Redesigning a nanobody against AF_1994

The starting design was a nanobody that lay with all three CDR loops against AF_1994, an uncharacterized protein from Archaeoglobus fulgidus. Every structure and outcome here was computed, and none was tested at the bench.

The target sequence: SVTVGHTTVYYTNVPDAKAEVLAGYLQEEFGFTSDTDILLSMSGNEYEVRIPSSYSSPSEVEESFKVYFALLASRVSEEVFFGSPVKLVLVTHQNDELFAVKNQYSFEKAGRVFVYFKGVDREQAFNLANYLESLVGENYDWDVIFEQSEGVYHVVPFVGINDASELTPEMENSYQSMATELEDVLGGDVVVHLVNFEGYEVAAFEG

The starting nanobody: QGQLVESGGGLVQPGGSLRLSCADAGSTFSSYYMAWYRQAPGKERELVARITSGDSTNYADFVKGRFTISRDNAKSTLYLQMNSLKPEDTAMYYCARVRYSGSSFGTDYWGQGTRVTVSA

Here is the predicted structure of the unmutated complex.
């Protein structure tokens, strides 16, 4: 096993160095203050990471946490395992499975702006991340999905409102301006889709 | 830096009022919920109030209408108006940027806190 802070990783079929990077990554990500045991294994070409929680049944896991956990799988894949397939499994303290996700996206970042991308070039994802960071600064956490479908770039920032009724004129103006500017940044048609932390779309803005 | 900085704490008599402030509390892009938490000595940190970027609010049961969370986007400032203060409100009060309900760790970002003491 390897320990960083309160995070201990027990591992099989994985190099010591990767287990240590995972321990550090999860300690930073979750900020564990109590000793926490992570199980890491590799089967075929897929890494499995089992993360304990105090939830006792699958129905107790909030939808917003499931969304977060799914995005985390993509970050762990890229940041710890160099883009390799990753399955994150949320478990009870008795190691019973509650919820599992696999990485769905590649990942780029600028500061704390995190871009989860599919079907676009890494350079474009990097350009998007830098553009967004220029708007909010390097210490502003922002999760954004970035995809291309049918010739249109879809930029999907997560936002801190619950539904469309909370959308303010200031937010509308800001995101409309973003959608317009992104067409130059990305070199094509853009739609910006605002989603809440449960993953439901609350607004869309065409560039 | 993007650090949250709380102010407005202090010593107050029971029944009194305080207004807590948190600077650098938001962005025009609304990527966070904002919240106030508190922690009394020897106790776990607990939610006091939460506000979305559209001003939807949620309060802990112990608040019972005594506290009001609000925000001023033009000043990027979060507020907690605390009225009818009781000795059990004595705690460190923390401003937080919060994402993903149910996560008390991970990507959350916390201020250093401001002390509120309610004593006769």

Residues are numbered sequentially along each chain, not by an antibody scheme. In CDR1, F29 sat in a largely hydrophobic pocket formed by target L135, V136, W142, S174, Y175 and M178. CDR2 met target G160 and E166. In CDR3, R99 formed a salt bridge with target D143, while Y100 rested against target S64, Y68 and F197.

The first design combined G54S in CDR2 with G106Y in CDR3. G54 had grazed target G160, I161 and E166, and G106 had shared a backbone hydrogen bond with target E29. The predicted loss was large. The nanobody could no longer be placed reliably, perhaps because one of these sites needed glycine's small size or flexibility.

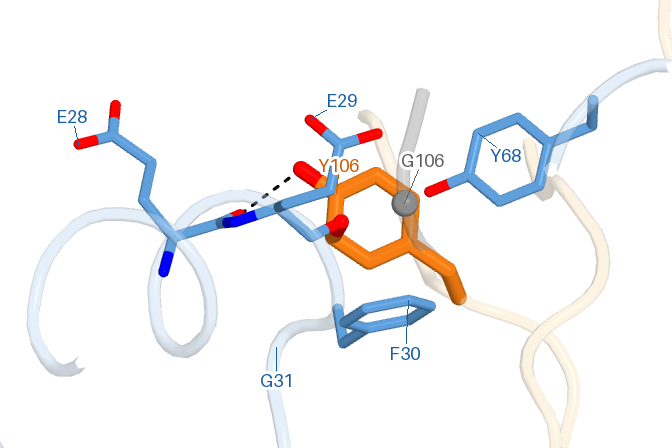
G106Y near target E29, F30 and Y68, with the old side chain gray, the new one orange and target residues blue. These views use one predicted model apiece and draw its polar contacts as dashes; some don't hold up in repeat predictions, and the text doesn't count them.

Next came S31G and T107Y. In CDR1, S31 had touched target Y140 and W142 and hydrogen-bonded to Y140 and D141; in CDR3, T107 had only brushed target Y68. The prediction was essentially unchanged, so the starting design stayed. Glycine kept just a backbone bond to Y140, while the tyrosine lay against target F30, F65 and Y68, possibly offsetting the missing serine.

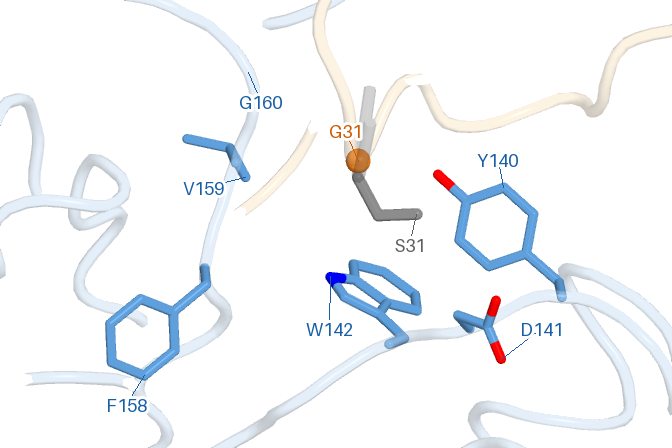
S31G beside target Y140, D141 and W142.

The third design made G102A and S104T in CDR3, where G102 had skimmed target Y55 and E62 and S104 had no lasting partner. There was no clear predicted gain or loss, and neither change was kept. A102 found no stable contact and T104 just reached target S54. Added contacts from binder Y100 to target S64, V67 and L71 apparently counted for little.

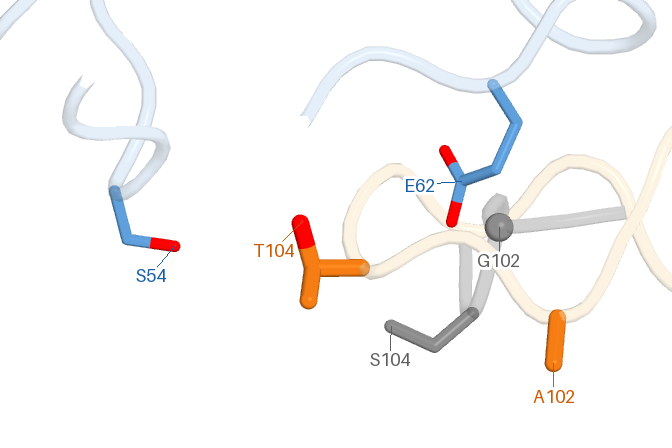
G102A and S104T with target S54 and E62.

The fourth design changed only the CDR1 residue in the hydrophobic pocket, with F29W. This brought a predicted gain and became the best design so far. Tryptophan touched the same target residues and kept the backbone bond to target Y175, while binder S101 picked up target E62. The larger ring may have filled the pocket more fully.

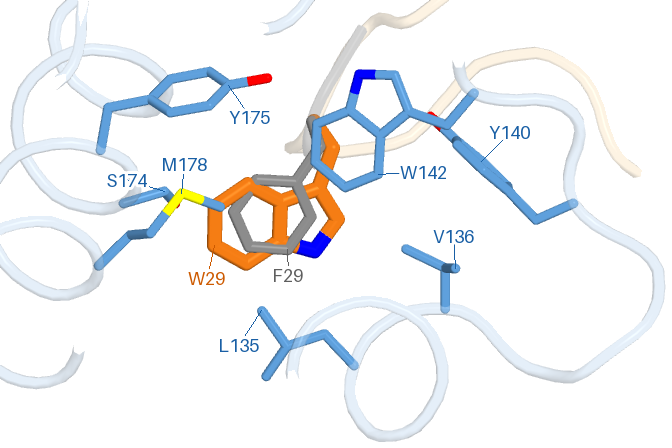
F29W among target L135, V136, W142, Y175 and M178.

Onto that went W29F, V98I and T107Y. W29 had occupied the pocket, V98 in CDR3 had no regular target partner, and T107 had by now settled against target Y68. A large predicted loss followed. Phenylalanine retained the pocket contacts, I98 stayed unengaged, and Y107 merely grazed target E29. Giving up both tryptophan and the Y68 contact may have contributed, though the contacts hardly explained so steep a drop.

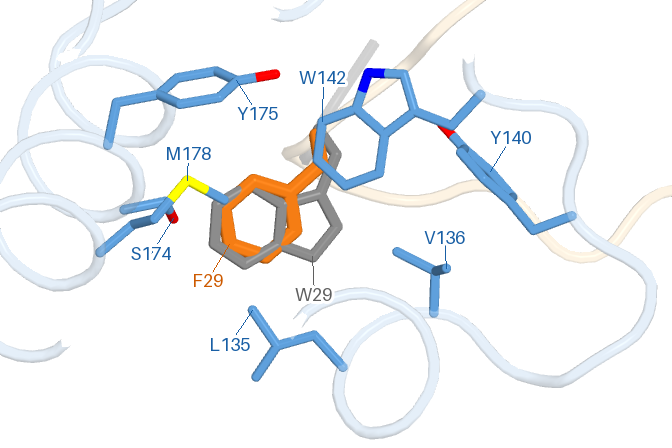
W29F with target L135, W142 and Y175.

The sixth design joined W29F and T107Y to F105I in CDR3. The old residues had touched the pocket, target Y68 and target F30, respectively. Here too the predicted loss was large, and no dependable binding arrangement emerged. Isoleucine may have been a poor substitute for an aromatic ring against F30, but its effect was not isolated.

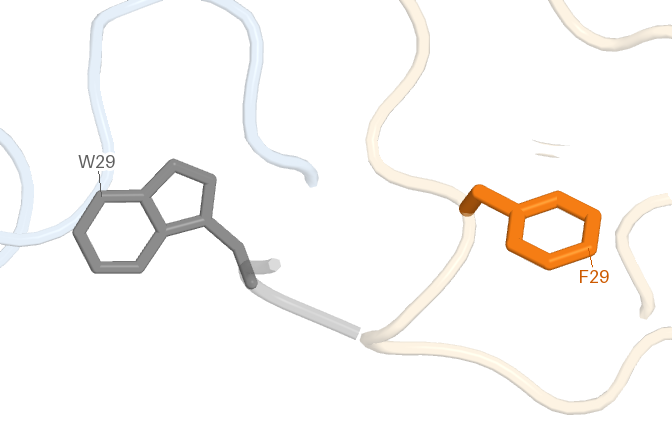
W29F, with the earlier binder overlaid on the new model.

The seventh design carried W29F, S104R and T107M, again replacing the pocket residue and the partner of target Y68, along with the unengaged S104. It came out about level, so the tryptophan design remained. F29 held the pocket and M107 lost steady contact. R104, however, hydrogen-bonded to the backbone of target S54, leaned on Y55 and formed a salt bridge with E60, which in this setting may have compensated.

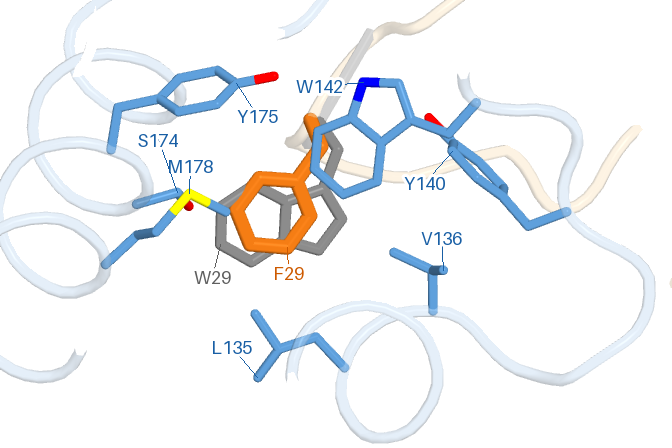
W29F amid target V136, W142 and M178.

Then W29F and T107Y were combined with T52S. Besides the residues facing the pocket and target Y68, this altered a CDR2 threonine that had hydrogen-bonded to target E166. The outcome was a large predicted loss, with no trustworthy placement on the target. Serine keeps the hydroxyl but lacks a methyl group that might have helped orient it, although the other changes could equally have mattered.

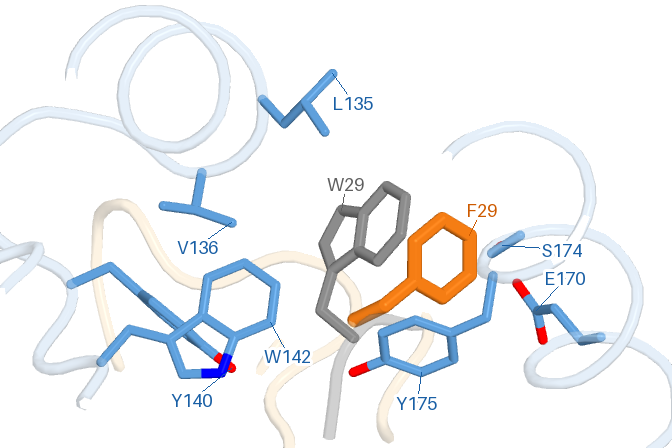
W29F near target W142, E170 and Y175.

The ninth design put the same W29F and T107Y alongside Y33W, at a CDR1 tyrosine that had rested on target G160 and F197. It suffered a large predicted loss, and its position on the target was uncertain. Tryptophan may have been too bulky there. Notice, though, that every design pairing W29F with T107Y had fared badly, so the accompanying change could not simply be blamed.

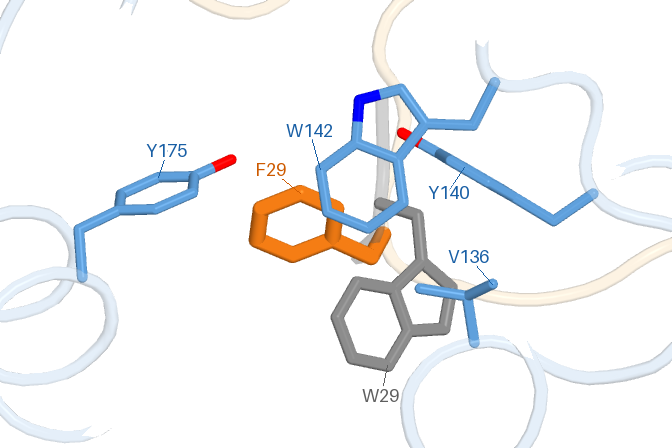
W29F with target V136, Y140, W142 and Y175, the earlier binder overlaid on the new model.

The tenth design paired W29F at the pocket with S101P in CDR3, where serine had touched target E62 and hydrogen-bonded to target S64. A predicted gain made this the best design so far. Proline kept the backbone bond to S64 and settled against target F197, while F29 made its usual contacts. Because only S101P now separated this design from the start, proline earned the credit, probably by stiffening the loop and offering a nonpolar ring to F197.

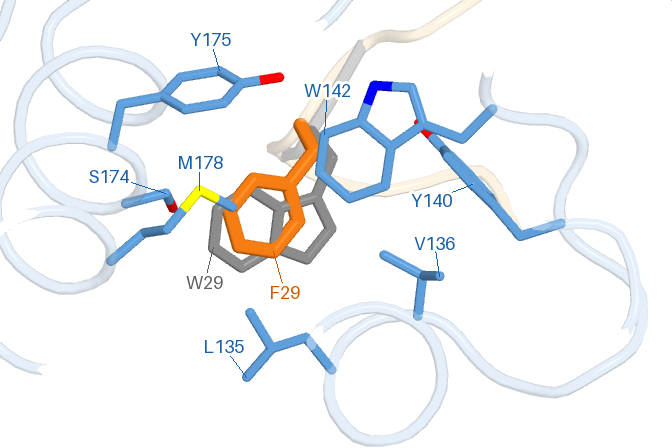
W29F surrounded by target L135, V136, W142 and Y175.

With proline in place, S104R was tried alone, at a serine that had lightly touched target S54 and Y55. The result was a predicted loss. This time arginine only brushed those residues and made no salt bridge, while binder S56 lost its bonds to target E166 and binder Y100 left target L71. Arginine's usefulness apparently depended on the surrounding loop.

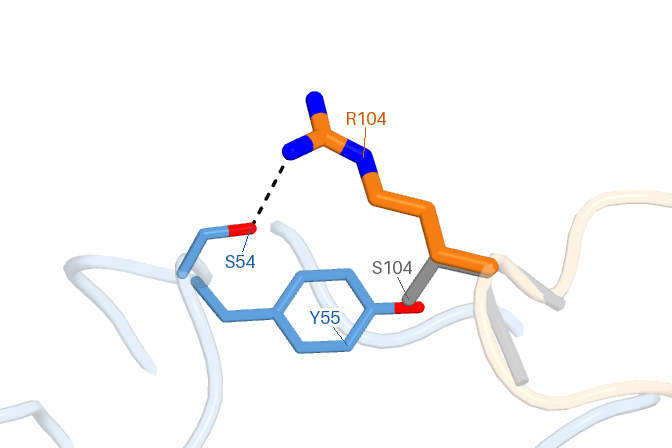
S104R beside target S54 and Y55.

The twelfth design introduced T28P and P101A. T28 in CDR1 had touched target E170 and hydrogen-bonded to target S174, and P101 had lain against target F197. This also gave a predicted loss. P28 made only glancing contacts, and A101 kept the bond to target S64 but traded F197 for E62. That fitted a role for proline at 101, without separating the two changes.

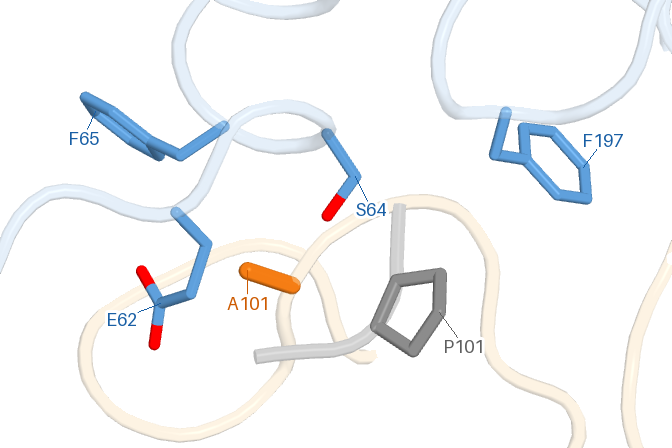
P101A with target E62, S64, F65 and F197.

After that came S27D in CDR1 and S103N in CDR3. S27 had rested on target Y140, and S103 had skimmed target Y55 and E62. The prediction scarcely moved, and the pair was not adopted. D27 hydrogen-bonded to Y140 and N103 reached target F65 and Y68, but binder T28 let go of target E170 and S174, so the effects may have cancelled.

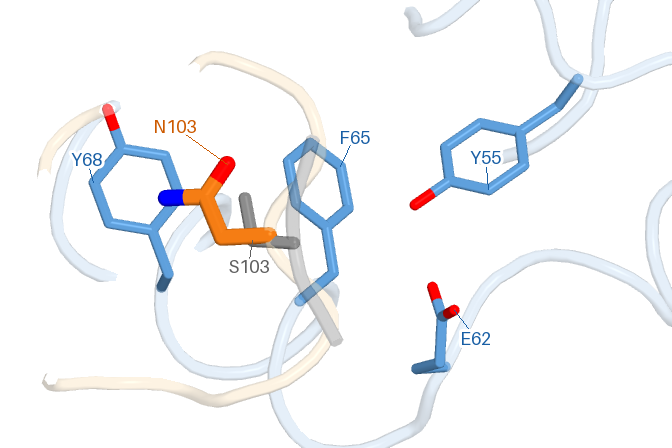
S103N among target Y55, E62, F65 and Y68.

The fourteenth design combined S27D, T28P and G102A. The serine had faced target Y140, the threonine target E170 and S174, and the glycine, loosely, target Y55 and E62. Together they produced a predicted gain, and all three were carried forward. D27 hydrogen-bonded to Y140, binder P28 and F29 both lay against that tyrosine, and A102 met target F65. Each change had appeared earlier in a design that brought no gain, so they may have cooperated, with CDR1 closing around Y140.

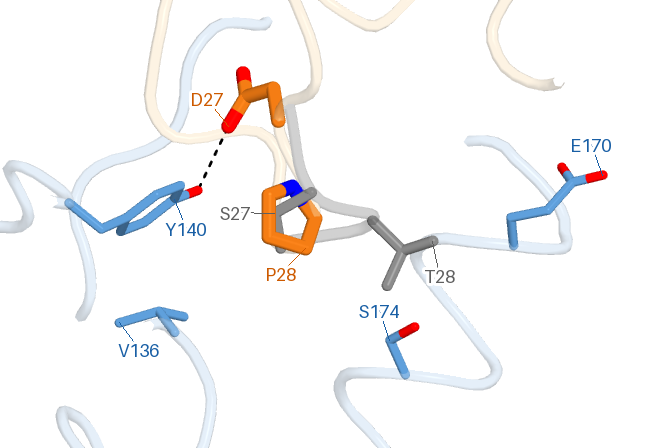
S27D and T28P near target V136, Y140, E170 and S174.

The fifteenth design made Y32E and A102I. Y32 in CDR1 had lain against target Y140 and D141, hydrogen-bonding to the latter, and A102 had touched target F65. The predicted loss was large. I102 reached both F65 and target Y68, but E32 put a negative charge beside D141, and binder D27 and P28 lost hold of Y140. Charge repulsion was a plausible cause, though the bulkier isoleucine could have contributed.

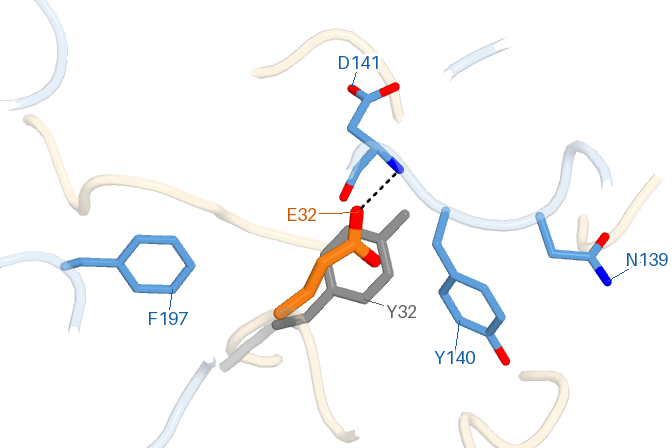
Y32E with target N139, Y140, D141 and F197.

The best design overall was therefore the fourteenth, a large predicted gain over the start with a confidently modelled interface. It carried S27D, T28P, S101P and G102A.

Its sequence: QGQLVESGGGLVQPGGSLRLSCADAGDPFSSYYMAWYRQAPGKERELVARITSGDSTNYADFVKGRFTISRDNAKSTLYLQMNSLKPEDTAMYYCARVRYPASSFGTDYWGQGTRVTVSA

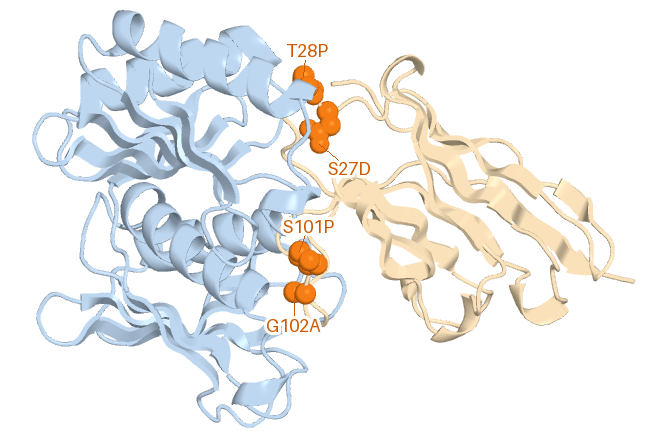
The final complex, with the target pale blue, the binder pale orange, and S27D, T28P, S101P and G102A as orange spheres.

So what did this target want? In CDR1, the predictions favored an aromatic residue at 29 for the hydrophobic pocket. Phenylalanine served, and tryptophan did better in the starting background but was never tried with P101. They also favored surrounding target Y140 with a hydrogen-bond acceptor at 27, proline at 28, serine at 31 and tyrosine at 32. In CDR2, the hydroxyls of T52 and S56 met target E166. In CDR3, the favored design held target D143 with R99 and Y100, and covered aromatic target residues with proline at 101, alanine at 102 and phenylalanine at 105.

The predictions argued against arginine at binder position 104 once P101 was present. More tentatively, since these changes came in groups, they disfavored an acid at 32 near target D141, replacing the glycines at 54 and 106, altering Y33, T52 or F105, and relying on tyrosine at 107.